Biochemist: The target is a LysM domain-containing protein from Bdelloidea: MSQYVVKAGDNLWDIAEKLLGDGHRHEEIQRINNLTSADIRPGQILMIPGQGHGATNHVTTSHSNISHGNTSISKDEFDTALTSNNYPVQHRKYDYFIQSIDDASIATKSEAAMYLATLLHESSGLRVTKENPNSESNRAYGTYIGRGYIQLSSEANYRAASHDLGEDYVTYPDSVSQDPHAWNVSAWYWKNQVHQHVKNGFTATVTHGIRPLEPHIHERKIIYGNVCKAFHVHQQQ

The starting nanobody, numbered sequentially along its chain, is: DVQLQESGGGLVQAGGSLRLSCAASGSISKFNNKGWWRQAPGKEREFVARISSDGSTVLADSVKGRFTISIDSAENTLALQMNRLKPEDTAVYYCFAIDFRMYWGQGTQVTVSS

Folding the sequences together gives this model.
């Protein structure tokens, strides 16, 4: 028997098809986990039976005590982070955001605040996921203009994300502007290029991980401060 | 740490030619996109030309037919051949190169006198 952490966009049928080779086996997953409905949430831990047909009886097991650190962010805290920055509430994006924190290996609520503040700035409140194609910078980047919540740019980044995530963003770059790819790519970029700077504070995180010589660092700090208040965490300058 | 260095700028009469070069601290050919910007006094930066790793090129309409962008394989440098220069081409020319990030150089002055 194995454990599976539910990801954004998962459903029990697809999990059973992927891990058990038969979507009809979703009922076994429900029984083992004592689920009263098919509703599952990102970050939920499911016990997965072995690959044999219905061989696993009901088992009361403790989950691994793997702590994800202090990243428990409520929907109210997420909504307040948006509204305190004068952005509208994004009703359908909370579960994606929570999953993206896990995908980015963000272990603290403090880092999650930096992450969300960065995404809010890059995407105008999680609303704009493709750079204006008429900008002069787009002529320099060619096909691989900024897309997703983190505004992933350049062919090198699109190829690396494609390789690491098992997608073909090189051939289909516009898929990066759509969920769940917009979240998956944002978490991927943060984990690989940004996370290492977090210990040095928000300014260093932005300048070394996102944009050297950022002309709008003051505006980013305002957003970050408001997110920290919403999350009840201390600002790290 | 990538550094780009432009060379080949100068003063030239209208109708004349110049060849700009750009060297990277490594190899210019390893960048997926590389090219040239220019900025005239009091104006916003303007795209001039790009060459991509697959060999495709794009030129701004204002320079199309007069400028050619290429990789100089013998020198392993990015080149901009500028022919039939006009006073309107007077600007600081900046090399750029893109892999995971965009890099640019200090620029080289091109002045075209009438």
């Amino acid at each position: 028997m194995s454990q599976y952490v539910v990801k954004a966009g998962d459903n029990l049928w697809d999990i059973a098809e992927k891990l058990l080779g038969d979507g009809h086996r979703h009922e076994e997953i429900q029984r083992i986990n004592n689920l009263t409905s098919a509703d599952i949430r990102p970050g939920q831990i499911l016990m997965i039976p072995g690959q044999g047909h219905g061989a696993t009886n009901h088992v009361t097991t403790s989950h691994s005590n793997i702590s994800h650190g202090n990243t428990s962010i409520s929907k109210d805290e997420f909504d307040t982070a948006l509204t305190s920055n004068n952005y509208p509430v994004q009703h359908r994006k909370y579960d994606y955001f929570i999953q993206s924190i896990d995908d980015a290996s963000i272990a603290t609520k403090s880092e999650a605040a930096m992450y969300l503040a960065t995404l809010l700035h890059e995407s105008s409140g999680l609303r704009v996921t493709k750079e204006n194609p008429n900008s002069e910078s787009n002529r320099a980047y060619g096909t691989y203009i900024g897309r997703g919540y983190i505004q992933l740019s350049s062919e090198a980044n699109y190829r690396a994300a494609s390789h690491d995530l098992g997608e073909d963003y090189v051939t289909y770059p516009d898929s990066v502007s759509q969920d769940p790819h917009a979240w998956n790519v944002s978490a991927w970029y943060w984990k690989n290029q940004v996370h290492q700077h977090v210990k040095n504070g928000f300014t260093a995180t932005v300048t070394h991980g996102i944009r050297p010589l950022e002309p709008h660092i003051h505006e980013r700090k305002i957003i970050y401060g408001n997110v920290c208040k919403a999350f009840h965490v201390h600002q790290q300058q | 740490d990538v550094q780009l260095q432009e060379s080949g700028g100068g003063l030239v009469q209208a109708g004349g030619s110049l060849r700009l070069s750009c060297a990277a601290s490594g190899s210019i050919s390893k960048f997926n996109n590389k090219g040239w910007w220019r900025q005239a006094p009091g104006k916003e930066r303007e795209f001039v030309a790009r060459i991509s790793s697959d060999g495709s090129t794009v030129l701004a309409d204002s320079v199309k037919g007069r400028f050619t962008i290429s990789i100089d394989s013998a020198e392993n440098t990015l080149a901009l051949q500028m022919n039939r220069l006009k006073p309107e081409d007077t600007a600081v020319y900046y090399c750029f190169a893109i892999d995971f990030r965009m890099y640019w150089g200090q620029g080289t002055q091109v002045t075209v006198s009438s």

Where does it sit?

Structural biologist: Its framework, CDR2 and CDR3 cover target E136 to Y141, while CDR1 and CDR3 meet target S154 to N157. Every structure and outcome here is computed, with no assay behind it.

Biochemist: Take N32L/R50L. In CDR1, N32 touches target E155; in CDR2, R50 hydrogen-bonds to target R139's backbone and rests on A140.

Structural biologist: Predicted binding is far weaker, with no reliable placement. Leucine's side chain cannot make that hydrogen bond, a possible cause, but neither swap is isolated.

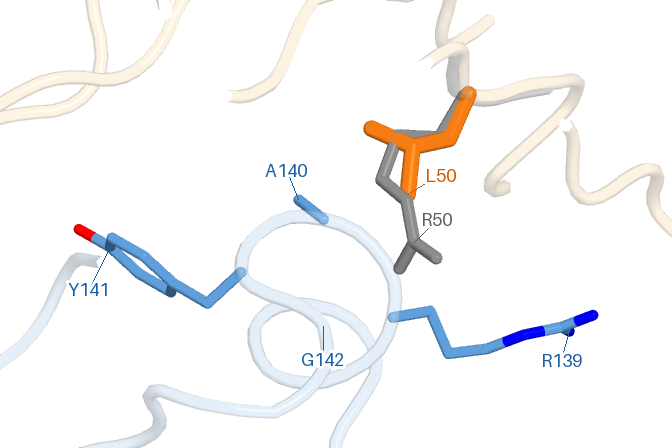
R50L on the parent's pose near target R139 and A140, with the old side chain gray, the new orange and target residues blue. Only one of the repeated predictions is pictured each time, with dashes for its possible hydrogen bonds; a bond that most other predictions lack is treated as absent in the text.

Biochemist: What about D99W/F100R in CDR3? Their backbones bond to target S154 and N157, respectively, and F100 lies against A156 and N157.

Structural biologist: That variant ranks far worse. Its pose is too uncertain for contacts to explain why.

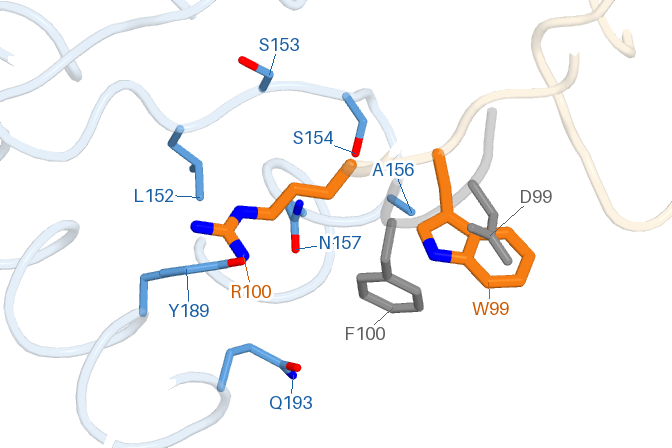
D99W/F100R on the parent's pose, near target S154, A156 and N157.

Biochemist: And F96I/I98Y? Both CDR3 residues touch target A140, and I98 also meets Y141.

Structural biologist: Predicted affinity falls sharply, and no dependable pose emerges. Reshaping both side chains may spoil a close hydrophobic fit.

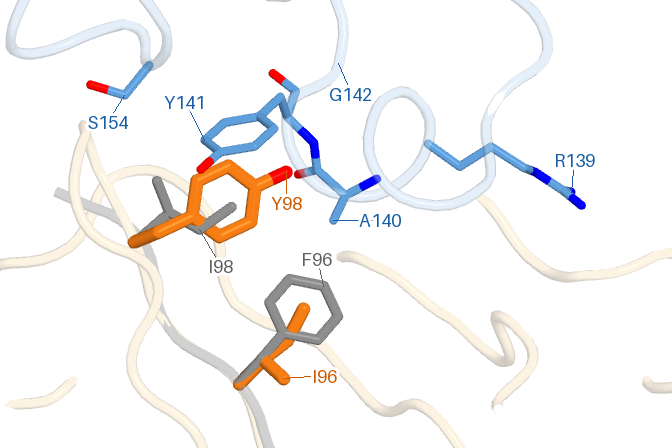
F96I/I98Y on the parent's pose, near target A140 and Y141.

Biochemist: L59W/I98D changes that isoleucine again, plus a CDR2 leucine that grazes target R139.

Structural biologist: It is predicted to weaken binding greatly. W59's backbone bonds to target R139, and D98 touches Y141 and bonds to S154, but framework F47 loses its backbone bond to target E136. Burying a charge where isoleucine covered A140 may outweigh the gains.

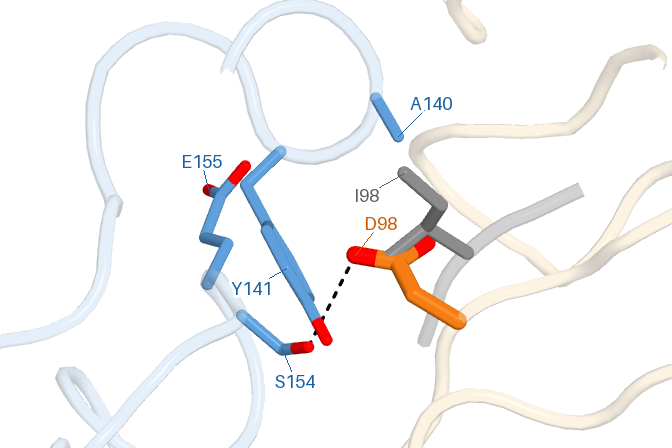
I98D beside target A140, Y141 and S154.

Biochemist: What does D99Y do alone? The aspartate has just its backbone bond to target S154.

Structural biologist: It ranks better and becomes the parent, the design later swaps build on. Y99 keeps that bond and reaches target A156, while binder F100 gains a backbone bond to S154. The ring probably supplies packing that aspartate lacks.

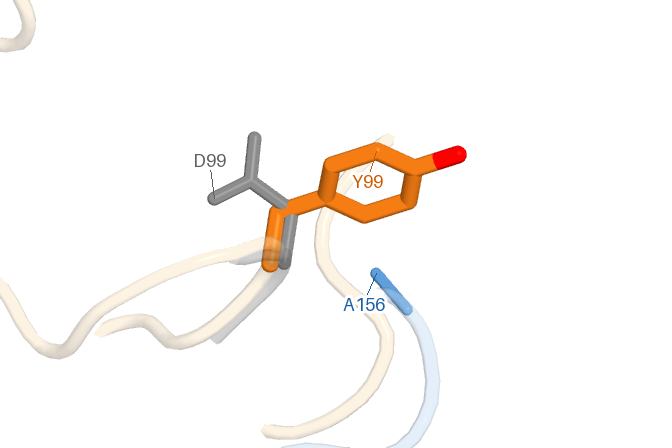
D99Y beside target A156.

Biochemist: Next is N32D/V58D. N32 contacts target E155, and V58 in CDR2 only brushes target R139.

Structural biologist: Predicted binding is stronger, so both carry forward. In a shifted pose, D58 forms a salt bridge with target R139; D32 forms one with R159 and bonds to A156's backbone. Pairing with two arginines plausibly outweighs D32's closeness to the target's negative E155, though I can't divide the credit.

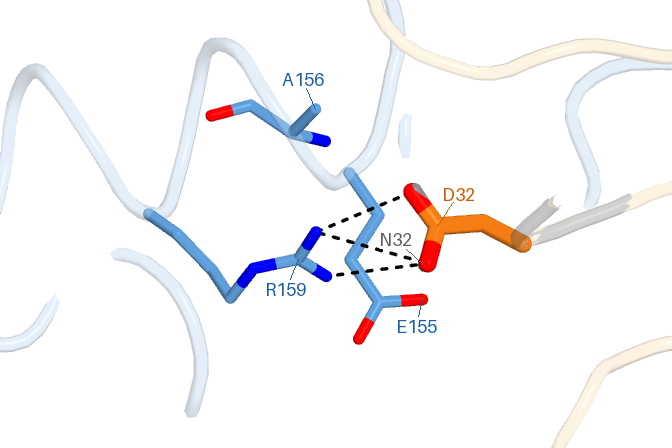
N32D near target E155, A156 and R159, with the old binder laid onto the new pose.

Biochemist: How about F31N/F100L? F31 in CDR1 has no stable contact; F100 touches target A156 and N157 and makes backbone bonds to S154 and N157.

Structural biologist: The pair ranks far worse. L100 keeps the packing but loses the S154 bond, and a shift brings binder R45 near target R211. Either could hurt, as could N31, though it stays unengaged.

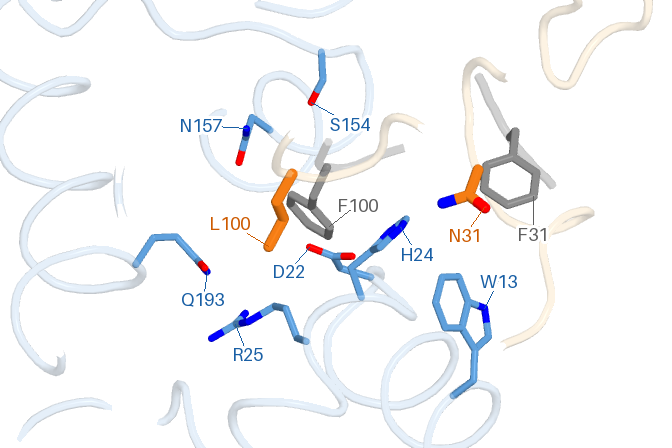
F31N/F100L with target residues including S154 and N157.

Biochemist: And F96M/Y99F? F96 rests on target A140; Y99 touches A156 and bonds to S154.

Structural biologist: Predicted affinity falls, although those contacts survive. The pose moves binder K64 near target R139, suggesting repulsion, but the swapped residues' own contacts offer no explanation.

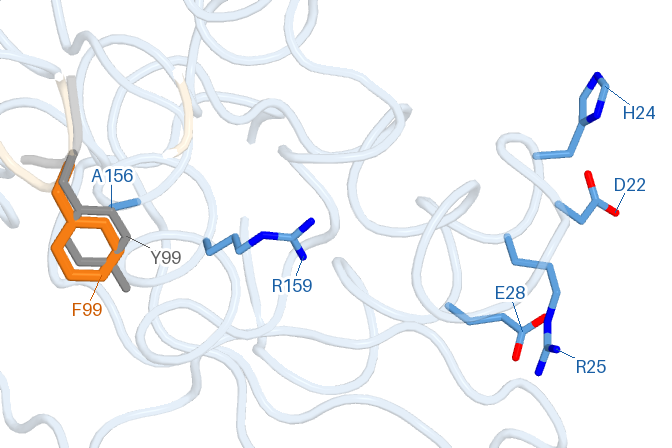
Y99F with target residues including A156 and R159.

Biochemist: What about K30H, at a CDR1 position without a steady partner?

Structural biologist: Predicted binding is essentially unchanged, and the parent stays. Histidine finds no partner either, which probably explains it.

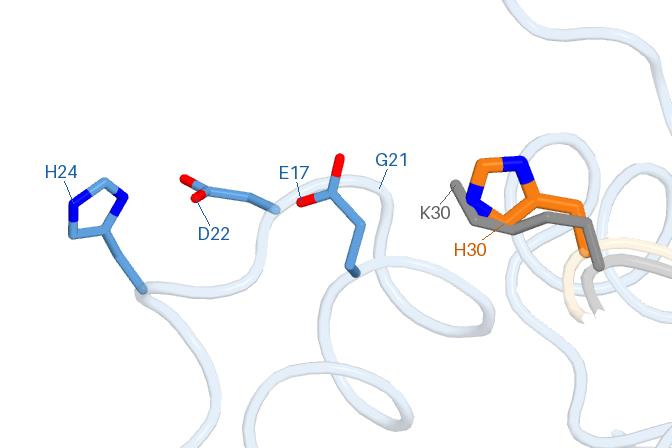
K30H with target E17, G21, D22 and H24.

Biochemist: F31S/Y103R changes a CDR1 and a CDR3 residue, neither consistently touching the target.

Structural biologist: Predicted binding is much weaker. Neither replacement makes a lasting contact, yet the pose shifts, separating binder R50 from target G142 and binder Y99 from target A156. One or both aromatics may support the loops' shape.

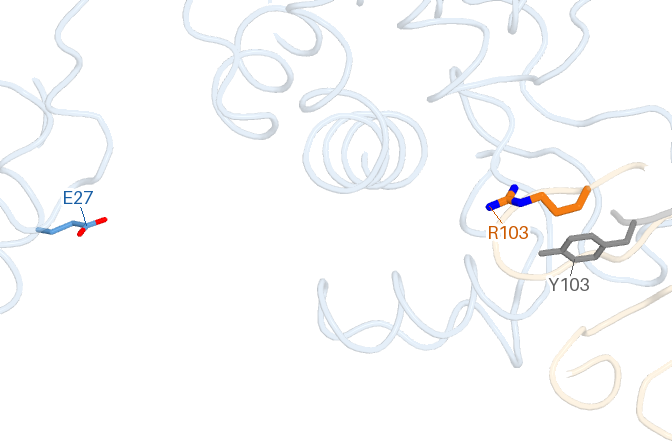
Y103R with target E27.

Biochemist: Then K30H/F100Q, combining the free lysine's swap with a change to the ring against target A156 and N157?

Structural biologist: It ranks worse. Q100 keeps both backbone bonds but loses the packing. Since K30H alone is neutral, losing the ring is the likely cause.

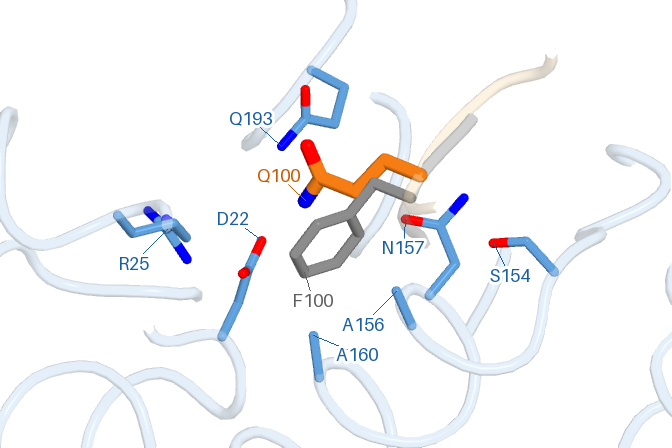
F100Q near target S154, A156 and N157.

Biochemist: Consider F31Y/N33S in CDR1. F31 has no regular partner, and N33 bonds to target Y141's backbone.

Structural biologist: It ranks about level, so neither is kept. Y31 remains unengaged, while S33 bonds to target A140's backbone instead, perhaps an even trade.

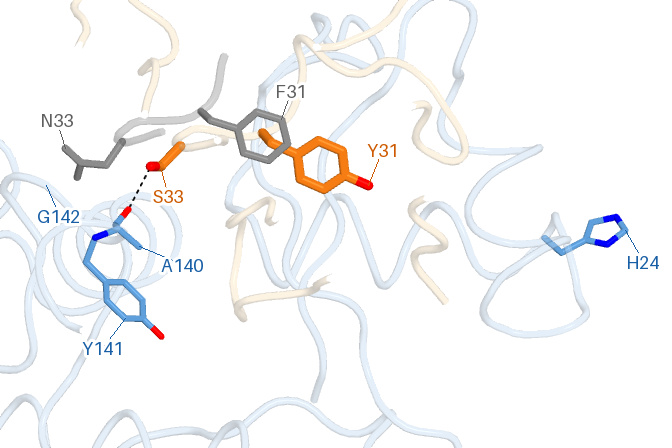
F31Y/N33S with target H24, A140, Y141 and G142.

Biochemist: And F31P/F100Y, changing the same unengaged F31 and the ring on target A156 and N157?

Structural biologist: This is predicted to weaken binding. Y100 retains phenylalanine's contacts and P31 makes no steady ones, so the cause is unclear. Proline might distort CDR1, or the added hydroxyl might fit poorly.

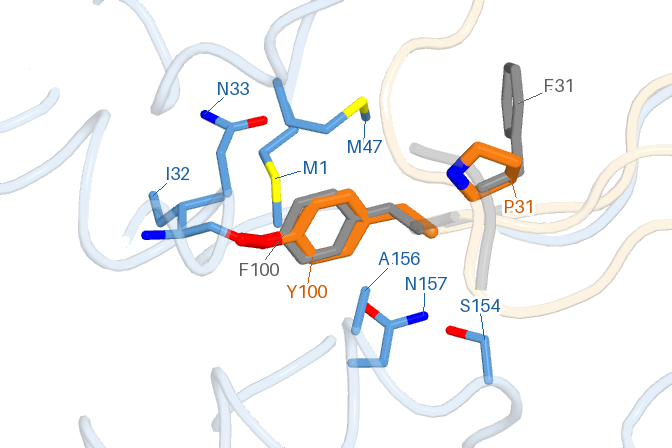
F31P/F100Y near target M47, A156 and N157, with the old binder laid onto the new pose.

Biochemist: What of D58M/Y99T? D58 pairs with target R139; Y99 contacts A156 and S154.

Structural biologist: Predicted affinity falls steeply. M58 touches R139 without a salt bridge, and T99 keeps the S154 bond but leaves A156. Binder L59 also loses a backbone bond to R139. Lost charge pairing and lost packing may both contribute.

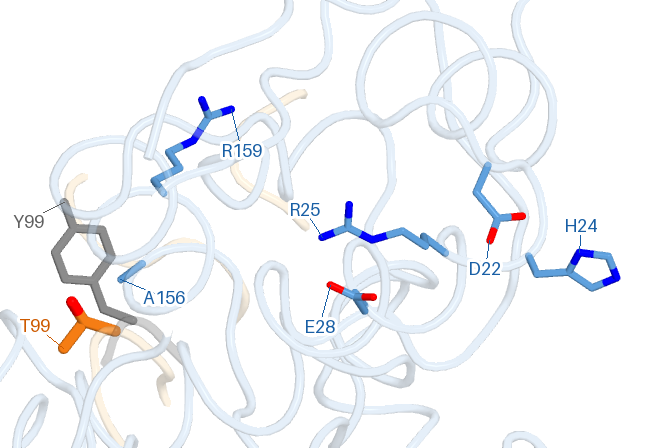
Y99T with target residues including A156 and R159.

Biochemist: How does G26A/K30S fare? Neither CDR1 residue has a persistent contact.

Structural biologist: Predicted affinity rises, making this the parent. The pose shifts and CDR1 meets the target's N-terminal strands: A26 touches V5 and I45, and S30 lies against I45 and bonds to its backbone. Binder S27, F31 and Y99 also gain contacts with target G43, I45 and Q3, respectively. Small side chains may let the loop settle there, but the swaps aren't separated.

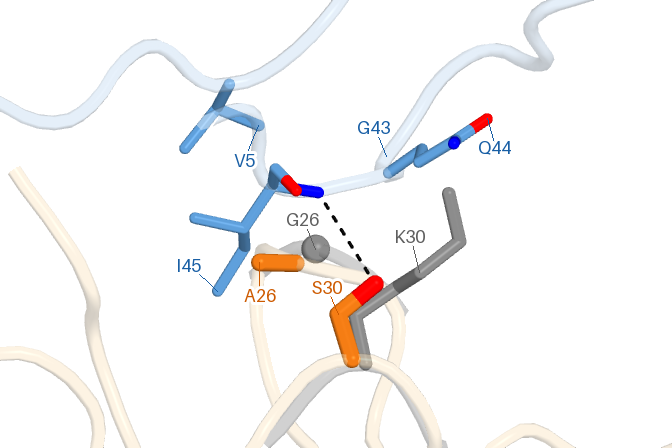
G26A/K30S near target V5, G43 and I45, with the old binder laid onto the new pose.

Biochemist: And Y99N? That tyrosine now touches target Q3, I45 and A156, besides bonding to S154.

Structural biologist: It ranks worse. N99 keeps the backbone bond and adds a hydrogen bond to target Q3, but the packing disappears. A small amide apparently cannot replace the ring's broad surface.

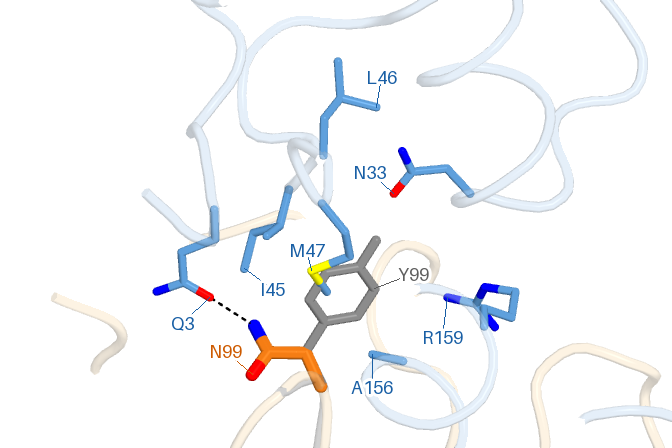
Y99N near target Q3, I45 and A156.

Biochemist: Which design comes out best overall?

Structural biologist: The one carrying G26A/K30S/N32D/V58D/D99Y, which ranks far better than the start and has a confidently predicted interface: DVQLQESGGGLVQAGGSLRLSCAASASISSFDNKGWWRQAPGKEREFVARISSDGSTDLADSVKGRFTISIDSAENTLALQMNRLKPEDTAVYYCFAIYFRMYWGQGTQVTVSS

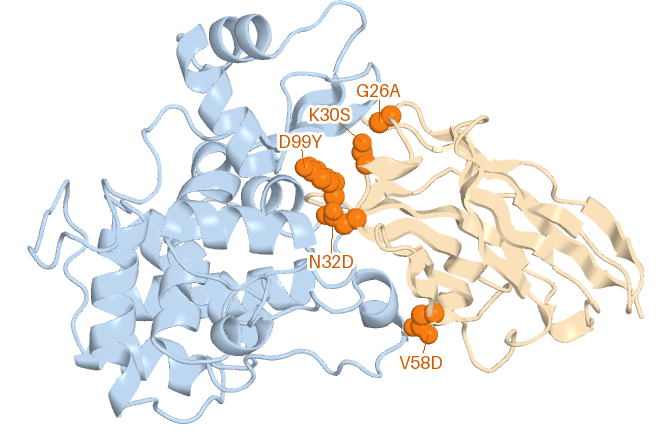
The final complex, target pale blue and binder pale orange, with side chains that differ from the start as orange spheres.

Biochemist: So what does this target want from a binder?

Structural biologist: The predictions favor aromatic rings at binder 99 and 100, tyrosine then phenylalanine, spanning the target's strands and its A156 helix while their backbones bond to S154 and N157. They favor aspartates at binder 32 and 58, facing target R159 and R139, and small residues at 26 and 30 beside target I45. Around target A140, they retain the binder's hydrophobic W37, F47, F96 and I98, with R50 and a polar residue at 33 bonding to the target backbone.

They disfavor small polar residues at 99 and glutamine at 100. More tentatively, since the evidence comes from paired swaps, they argue against a charge at 98, losing the acid at 58, or stripping the aromatics at 31 and 103 merely because they look idle in one pose.